# Substitutions in a minibinder against a Bacillaceae KOW domain-containing protein

The binder covered a patch of strands and adjoining loops on its target, a KOW domain-containing protein from Bacillaceae. This surface mixed small and branched nonpolar side chains with polar and charged ones. All structures and binding outcomes here were predicted in silico from a model's assessment of the interface, not measured.

Target sequence: MGYGYGGSYSDYSYSNGCDCSTLFKHIARGEHVKVVLKGGGKIKGEFVDVRGNVVNLANVDCDDKCKKARIVTICCDDIAAVEV

Starting binder, 93 residues: SYANMPTSTLMDLMELLNMYNDEASANGEESADAREIRRVLIRASIRQGRRVLRDGGISSDELRSLIVMLRYIARQFGNAEIYRLVARLRQLQ

Folding the sequences together gives this model.
Amino acid sequence: MGYGYGGSYSDYSYSNGCDCSTLFKHIARGEHVKVVLKGGGKIKGEFVDVRGNVVNLANVDCDDKCKKARIVTICCDDIAAVEV
Amino acid sequence: SYANMPTSTLMDLMELLNMYNDEASANGEESADAREIRRVLIRASIRQGRRVLRDGGISSDELRSLIVMLRYIARQFGNAEIYRLVARLRQLQ
């Protein structure tokens, strides 16, 4: 997404592999999130944690009357955006 | 960060259980392997919850992650002891 260089170049590193530590930096564990995938799919769940290059969500596609909840592991490289 | 994340083993066991249940789900029966993994998962959940209550020693973020996982496991399997542990762990927040 970004690229390399500006004024104080040490301040401008852009990581264009949007990794999950950046994407989830301000999201508290347990928050309900919607993960938008680069292919256009969307996954809703509770944020559990980031492990290396994956994020774990619990109670995916589960509302208050949930009968079948899942835990889903998403490759961070597949994520386009995160909505809270 | 990566050191001693209490949810790590629980996530691994849940992933393994889901894989076995996906294979067996056509007739609704849980395989013997899936039953054993479920038993191990429930025991591990209780051990982790009790250990954190007894000893602490995890960050606020790790506690929140553990609570999310234990709530899910308690709901999935209807386990009253895990529900009680979740209630106790929430008091530490």

Binder helix 3 lay against target R29, E46, V48, N59 and the stretch from A69 to I71. Binder M11, in a loop, touched target N56 and I71, and binder M14, in helix 1, also met I71. Each step altered the running best, initially this design.

## Step 1: R71L

R71L, in binder helix 3, was expected to reduce affinity and was dropped. The arginine had formed a salt bridge with target E46, which leucine cannot do. The variant could not be placed reliably, so blaming the lost charge pair was an inference.

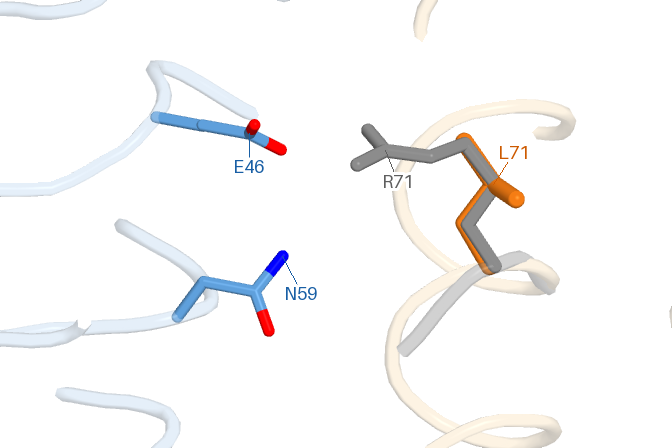
R71L laid onto the earlier pose, with the old side chain gray, the new one orange and target E46 and N59 blue. Throughout, dashed lines are the polar contacts of just the one model drawn; the discussion ignores those that don't recur across predictions.

## Step 2: N18L

A large reduction in affinity was predicted for N18L, in helix 1. The asparagine had only grazed target I71, and the variant had no dependable pose, so the contacts did not explain the loss. Asparagine stayed.

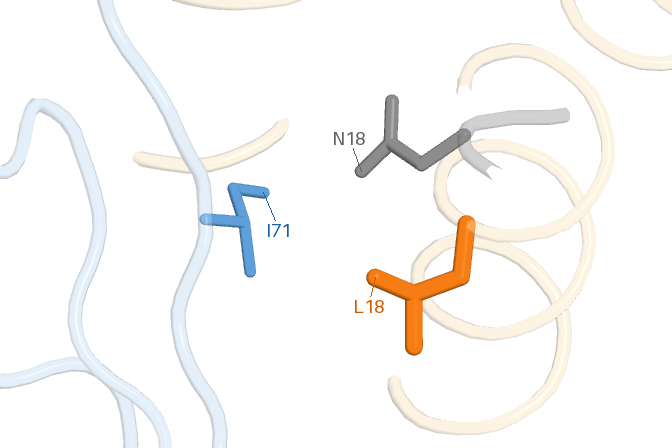
N18L laid onto the earlier pose, beside target I71.

## Step 3: R64K

R64K, in helix 3, was expected to reduce affinity sharply and was set aside. The arginine had rested against target R29, and the lysine's placement was uncertain. Since both carry a positive charge, arginine's longer reach or flat guanidinium group may have mattered.

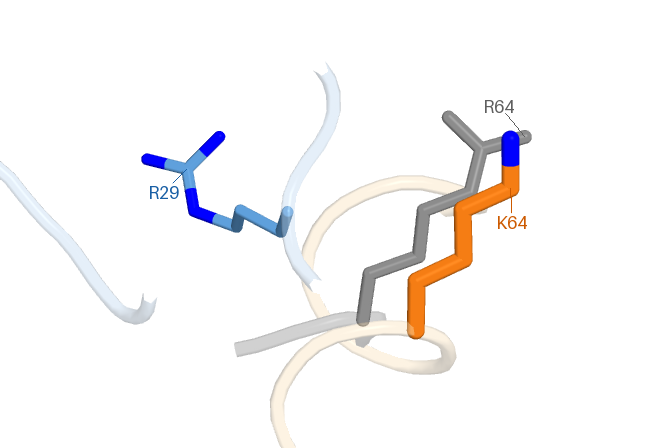
R64K beside target R29.

## Step 4: S65D

With S65D, in helix 3, predicted affinity was greatly reduced. The serine had hydrogen-bonded to target R29 and the backbone of target V48, while sitting against V48. No reliable pose emerged, but aspartate is larger, charged and lacks a hydroxyl donor, which probably suited this close approach poorly. Serine was kept.

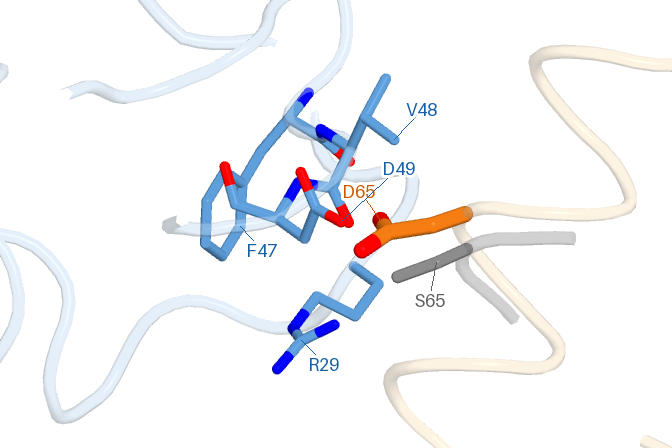
S65D laid onto the earlier pose, among target R29, F47, V48 and D49.

## Step 5: V68E

V68E, in helix 3, was expected to reduce affinity and was not retained. Valine had made a nonpolar contact with target V48. Burying a charge there would plausibly be costly, although the model could not position the variant with confidence.

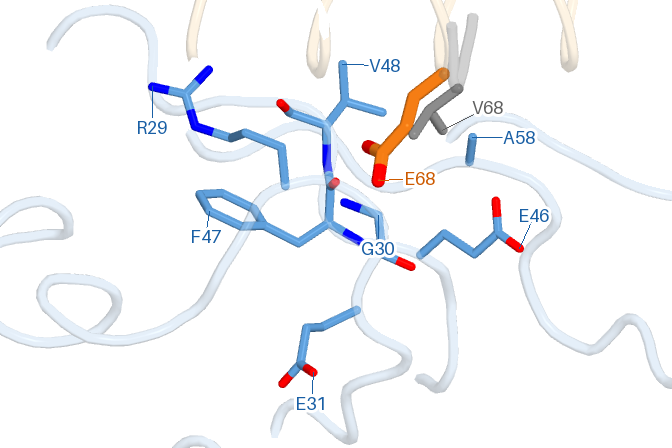
V68E laid onto the earlier pose, with target R29, G30, E31, E46, F47, V48 and A58.

## Step 6: R71F

The prediction for R71F was reduced affinity, so arginine remained. No trustworthy pose was obtained. Like leucine, phenylalanine could not replace the salt bridge to target E46, suggesting that nonpolar bulk was a poor exchange for it.

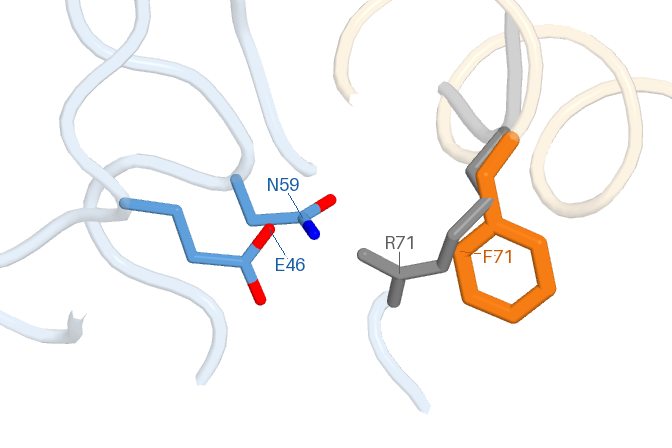
R71F near target E46 and N59.

## Step 7: S8T/Y72L

S8T/Y72L was expected to leave affinity about the same, and the running best stood. At binder loop position 8, either residue merely brushed target R51. In helix 3, L72 kept the tyrosine's contacts with target N59 and A69, but lost those with R70 and I71 and the hydrogen bond to the A69 backbone. New packing of binder M11 on target V48 and binder M14 on target A69 may have compensated.

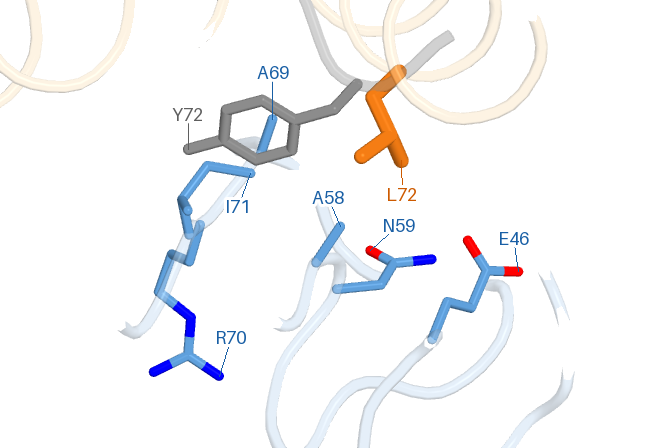
Y72L with target E46, A58, N59, A69, R70 and I71.

## Step 8: V68P/Y72E

Together, V68P/Y72E greatly reduced predicted affinity, and neither was kept. The valine had touched target V48 and the tyrosine had covered the patch around target A69; their replacements could not be placed reliably. Proline may have distorted helix 3, and glutamate put a charge where a ring had packed, but their effects were not separated.

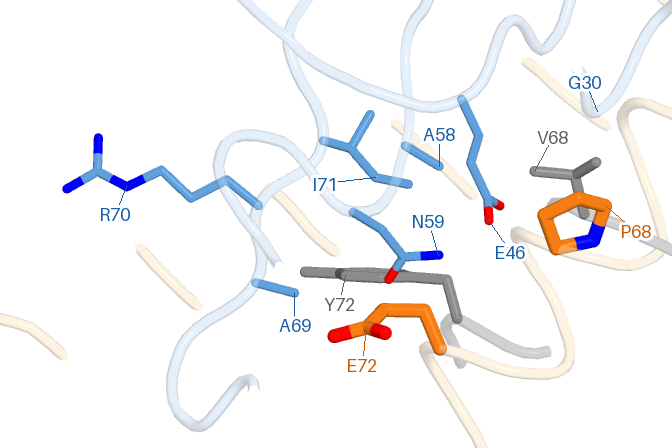
V68P/Y72E laid onto the earlier pose, with target G30, E46, A58, N59, A69, R70 and I71.

## Step 9: R64K/R71K/Y72F

R64K/R71K/Y72F was expected to reduce affinity and was discarded. It preserved charge and aromatic character in helix 3, but removed the tyrosine hydroxyl and the guanidinium groups facing target R29 and E46. The new contacts were uncertain. R64K had been unfavorable alone, so the other two substitutions could not be judged.

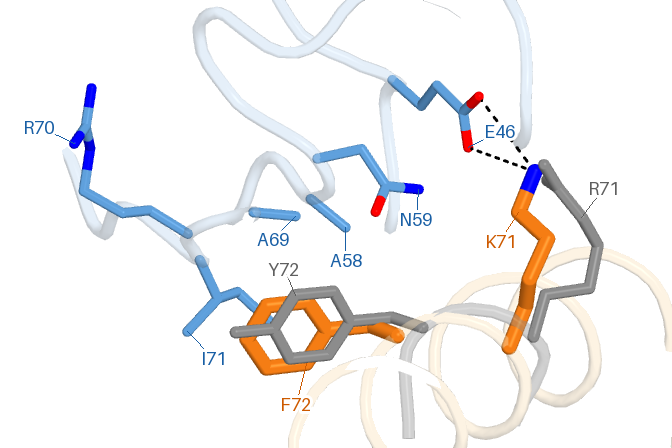
R71K/Y72F with target E46, A58, N59, A69, R70 and I71.

## Step 10: E15R/S25D

E15R/S25D, in helix 1, was expected to enhance affinity greatly and became the running best. Neither original residue had a steady target contact. Now R15 hydrogen-bonded to target T73, and D25 formed a salt bridge with target K68. Further bridges joined binder D22 to target R70 and binder E62 to target R29. Better pairing with the target's basic residues probably helped, though neither substitution was tested alone.

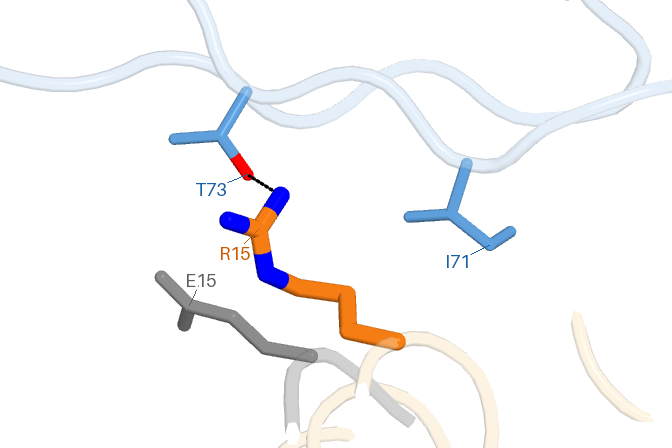
E15R near target I71 and T73.

## Step 11: S65D

Applied to the new running best, S65D again brought a large reduction in predicted affinity and was dropped. The serine had still hydrogen-bonded to target R29 and the V48 backbone, whereas the variant lacked a credible pose. The repeat suggested that a nearby arginine was not enough to accommodate an acid here.

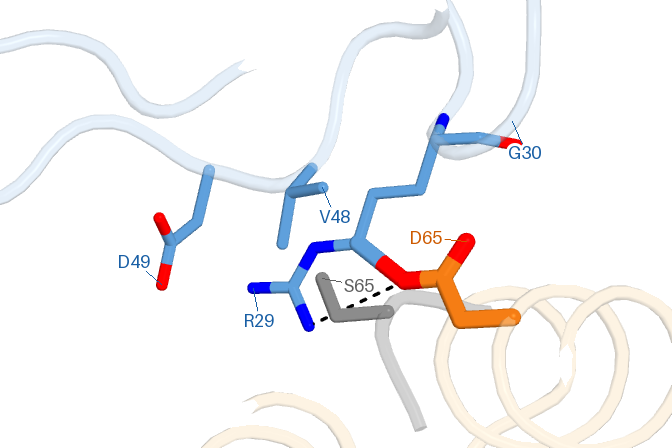
S65D with target R29, G30, V48 and D49.

## Step 12: E62Q/R71I/Y72M

Reduced affinity was expected from E62Q/R71I/Y72M, all in helix 3, and the running best was unchanged. Binder positions 62 and 71 lost their salt bridges to target R29 and E46. M72 preserved packing against target A58, N59, A69 and I71, but not the hydrogen bond to the A69 backbone. A new bridge from binder D61 to target R29 apparently did not offset these losses.

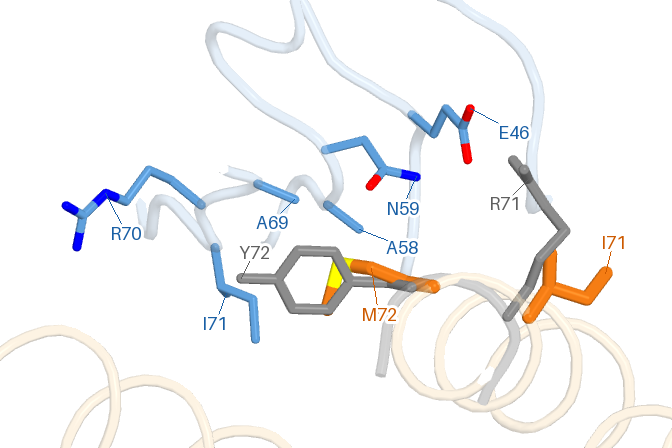
R71I/Y72M with target E46, A58, N59, A69, R70 and I71.

## Step 13: R15Y/E62D/R75K

R15Y/E62D/R75K was expected to enhance affinity, and all three were carried forward. Local contacts did not explain why. Y15 lost the hydrogen bond to target T73, the shorter D62 only skimmed target R29, and K75, in helix 3, gave up packing against target C66.

The pose shifted, however. Binder T7 gained a backbone hydrogen bond to target R51, binder M11 moved from target N56 to R51, and binder M14 picked up N56. The benefit may have come from this reseating.

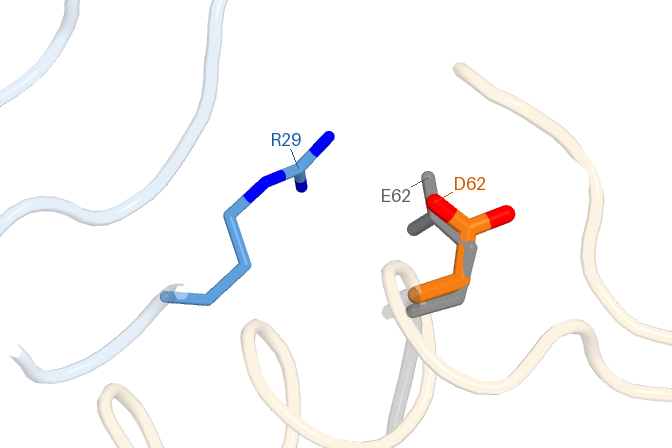
E62D beside target R29.

## Step 14: Y72L

On its own, Y72L reduced predicted affinity, so tyrosine stayed. Leucine still touched target N59 and A69, but lost the hydrogen bond to E46 and the packing against E46 and A58. The pose moved, and the contact between binder T7 and target R51 was among those lost. Tyrosine had not bonded to E46 before step 7, which might explain why leucine was tolerated then, although S8T had accompanied it.

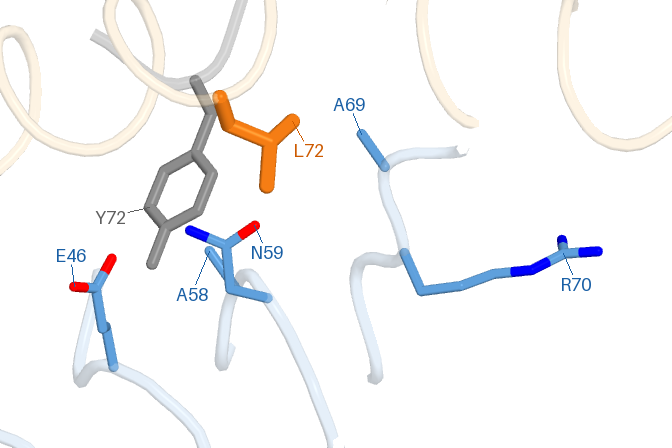
Y72L with target E46, A58, N59, A69 and R70.

## Step 15: K75R

The reversion K75R was expected to reduce affinity and was not adopted. Arginine regained target C66, where lysine had no steady contact, but the contacts that binder T7, M11 and M14 had gained in step 13 disappeared. This isolated a contribution from lysine, perhaps through its effect on how the whole binder sat.

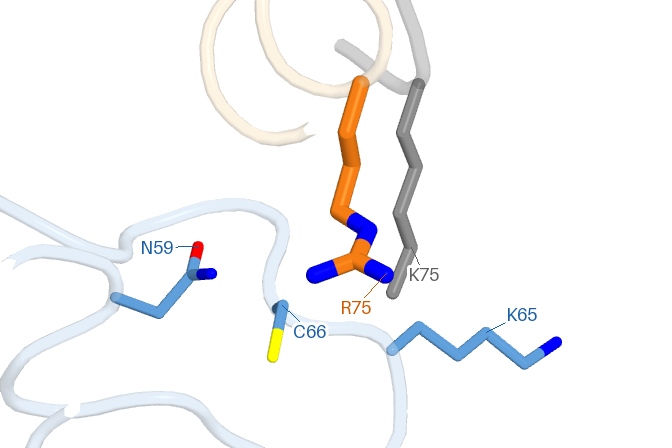
K75R near target N59, K65 and C66.

## Step 16: L10E

Enhanced affinity was predicted for L10E, in the loop before helix 1, and it joined the running best. Leucine had lightly touched target D49 and R51, while glutamate had no steady partner. Binder M14 gained packing against target R51 as binder T7 lost its bond to it. The contacts offered no clear cause, though a polar residue may have suited this loop position better.

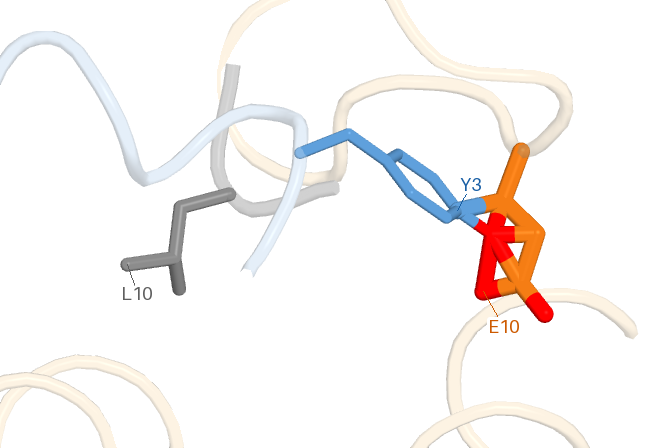
L10E with target Y3, the old binder laid onto the new pose.

## Step 17: M11I

M11I left expected affinity essentially unchanged and was not taken up. By this stage the loop methionine had no persistent target contact, and isoleucine made none either, consistent with the neutral result.

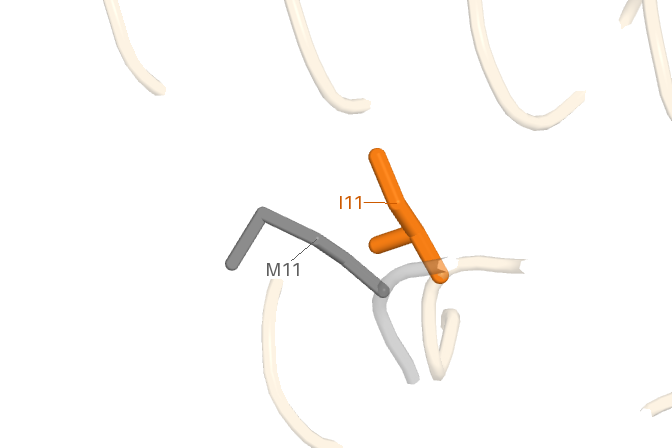
M11I, with no target residue close enough to be drawn.

## Step 18: N4Y/L13Y/Q76M

N4Y/L13Y/Q76M was expected to reduce affinity severely and was discarded. Binder positions 4, in a loop, and 13, in helix 1, had no steady target contact before or after. In helix 3, Q76 had lain against target K68 and hydrogen-bonded to the A69 backbone, whereas methionine scarcely reached A69. The pose shifted, with new salt bridges but less packing by binder M14 and L17. Losing the amide was a plausible cause, but the tyrosines could also have contributed.

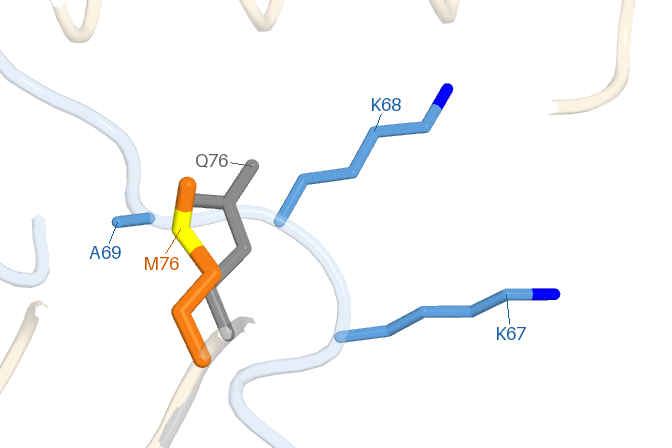
Q76M with target K67, K68 and A69.

## The overall best design

The design from step 16 ranked highest, with predicted affinity far above that of the start. It differed by L10E/E15Y/S25D/E62D/R75K, and its interface was modelled with confidence.

Final sequence: SYANMPTSTEMDLMYLLNMYNDEADANGEESADAREIRRVLIRASIRQGRRVLRDGGISSDDLRSLIVMLRYIAKQFGNAEIYRLVARLRQLQ

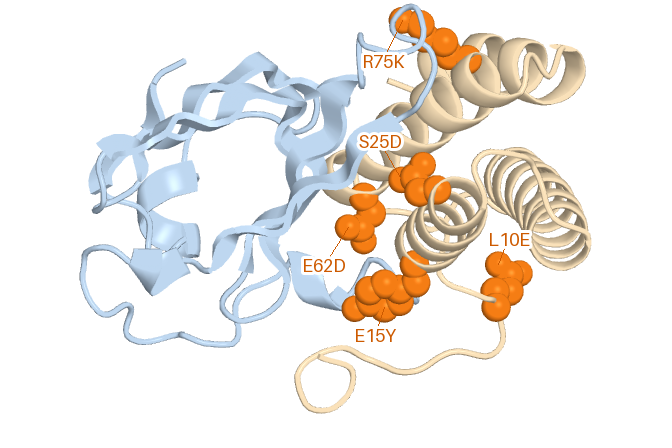
The whole final complex, with the target pale blue, the binder pale orange and side chains that differ from the start as orange spheres.

## What this target wants from a binder

The predictions favored a closely fitted helix 3. Binder R64 lay against target R29, a small hydroxyl at binder 65 bonded to target R29 and the V48 backbone, and binder R71 paired with target E46. Tyrosine at binder 72 combined ring packing with hydrogen bonds to target E46 and the A58 backbone, while binder Q76 bonded to the target A69 backbone. Lysine was preferred to arginine at binder 75, and in the final model it reached target K67 and the C66 backbone.

Along helix 1, the favored design placed nonpolar M14 and L17 over target V48, A69 and I71, kept its own N18, and set acidic D25 against target K68, although D25 was never tested alone. In the preceding binder loop, D12 paired with target R51, glutamate was preferred to leucine at 10, and position 11 accepted methionine or isoleucine.

The predictions argued most strongly against aspartate at binder 65, lysine at 64 and leucine at 18. They also disfavored nonpolar residues at 71, glutamate in place of valine at 68 and, once the pose had shifted, leucine at 72. Proline at 68, glutamate at 72 and methionine at 76 warranted caution, though each was seen only alongside other substitutions.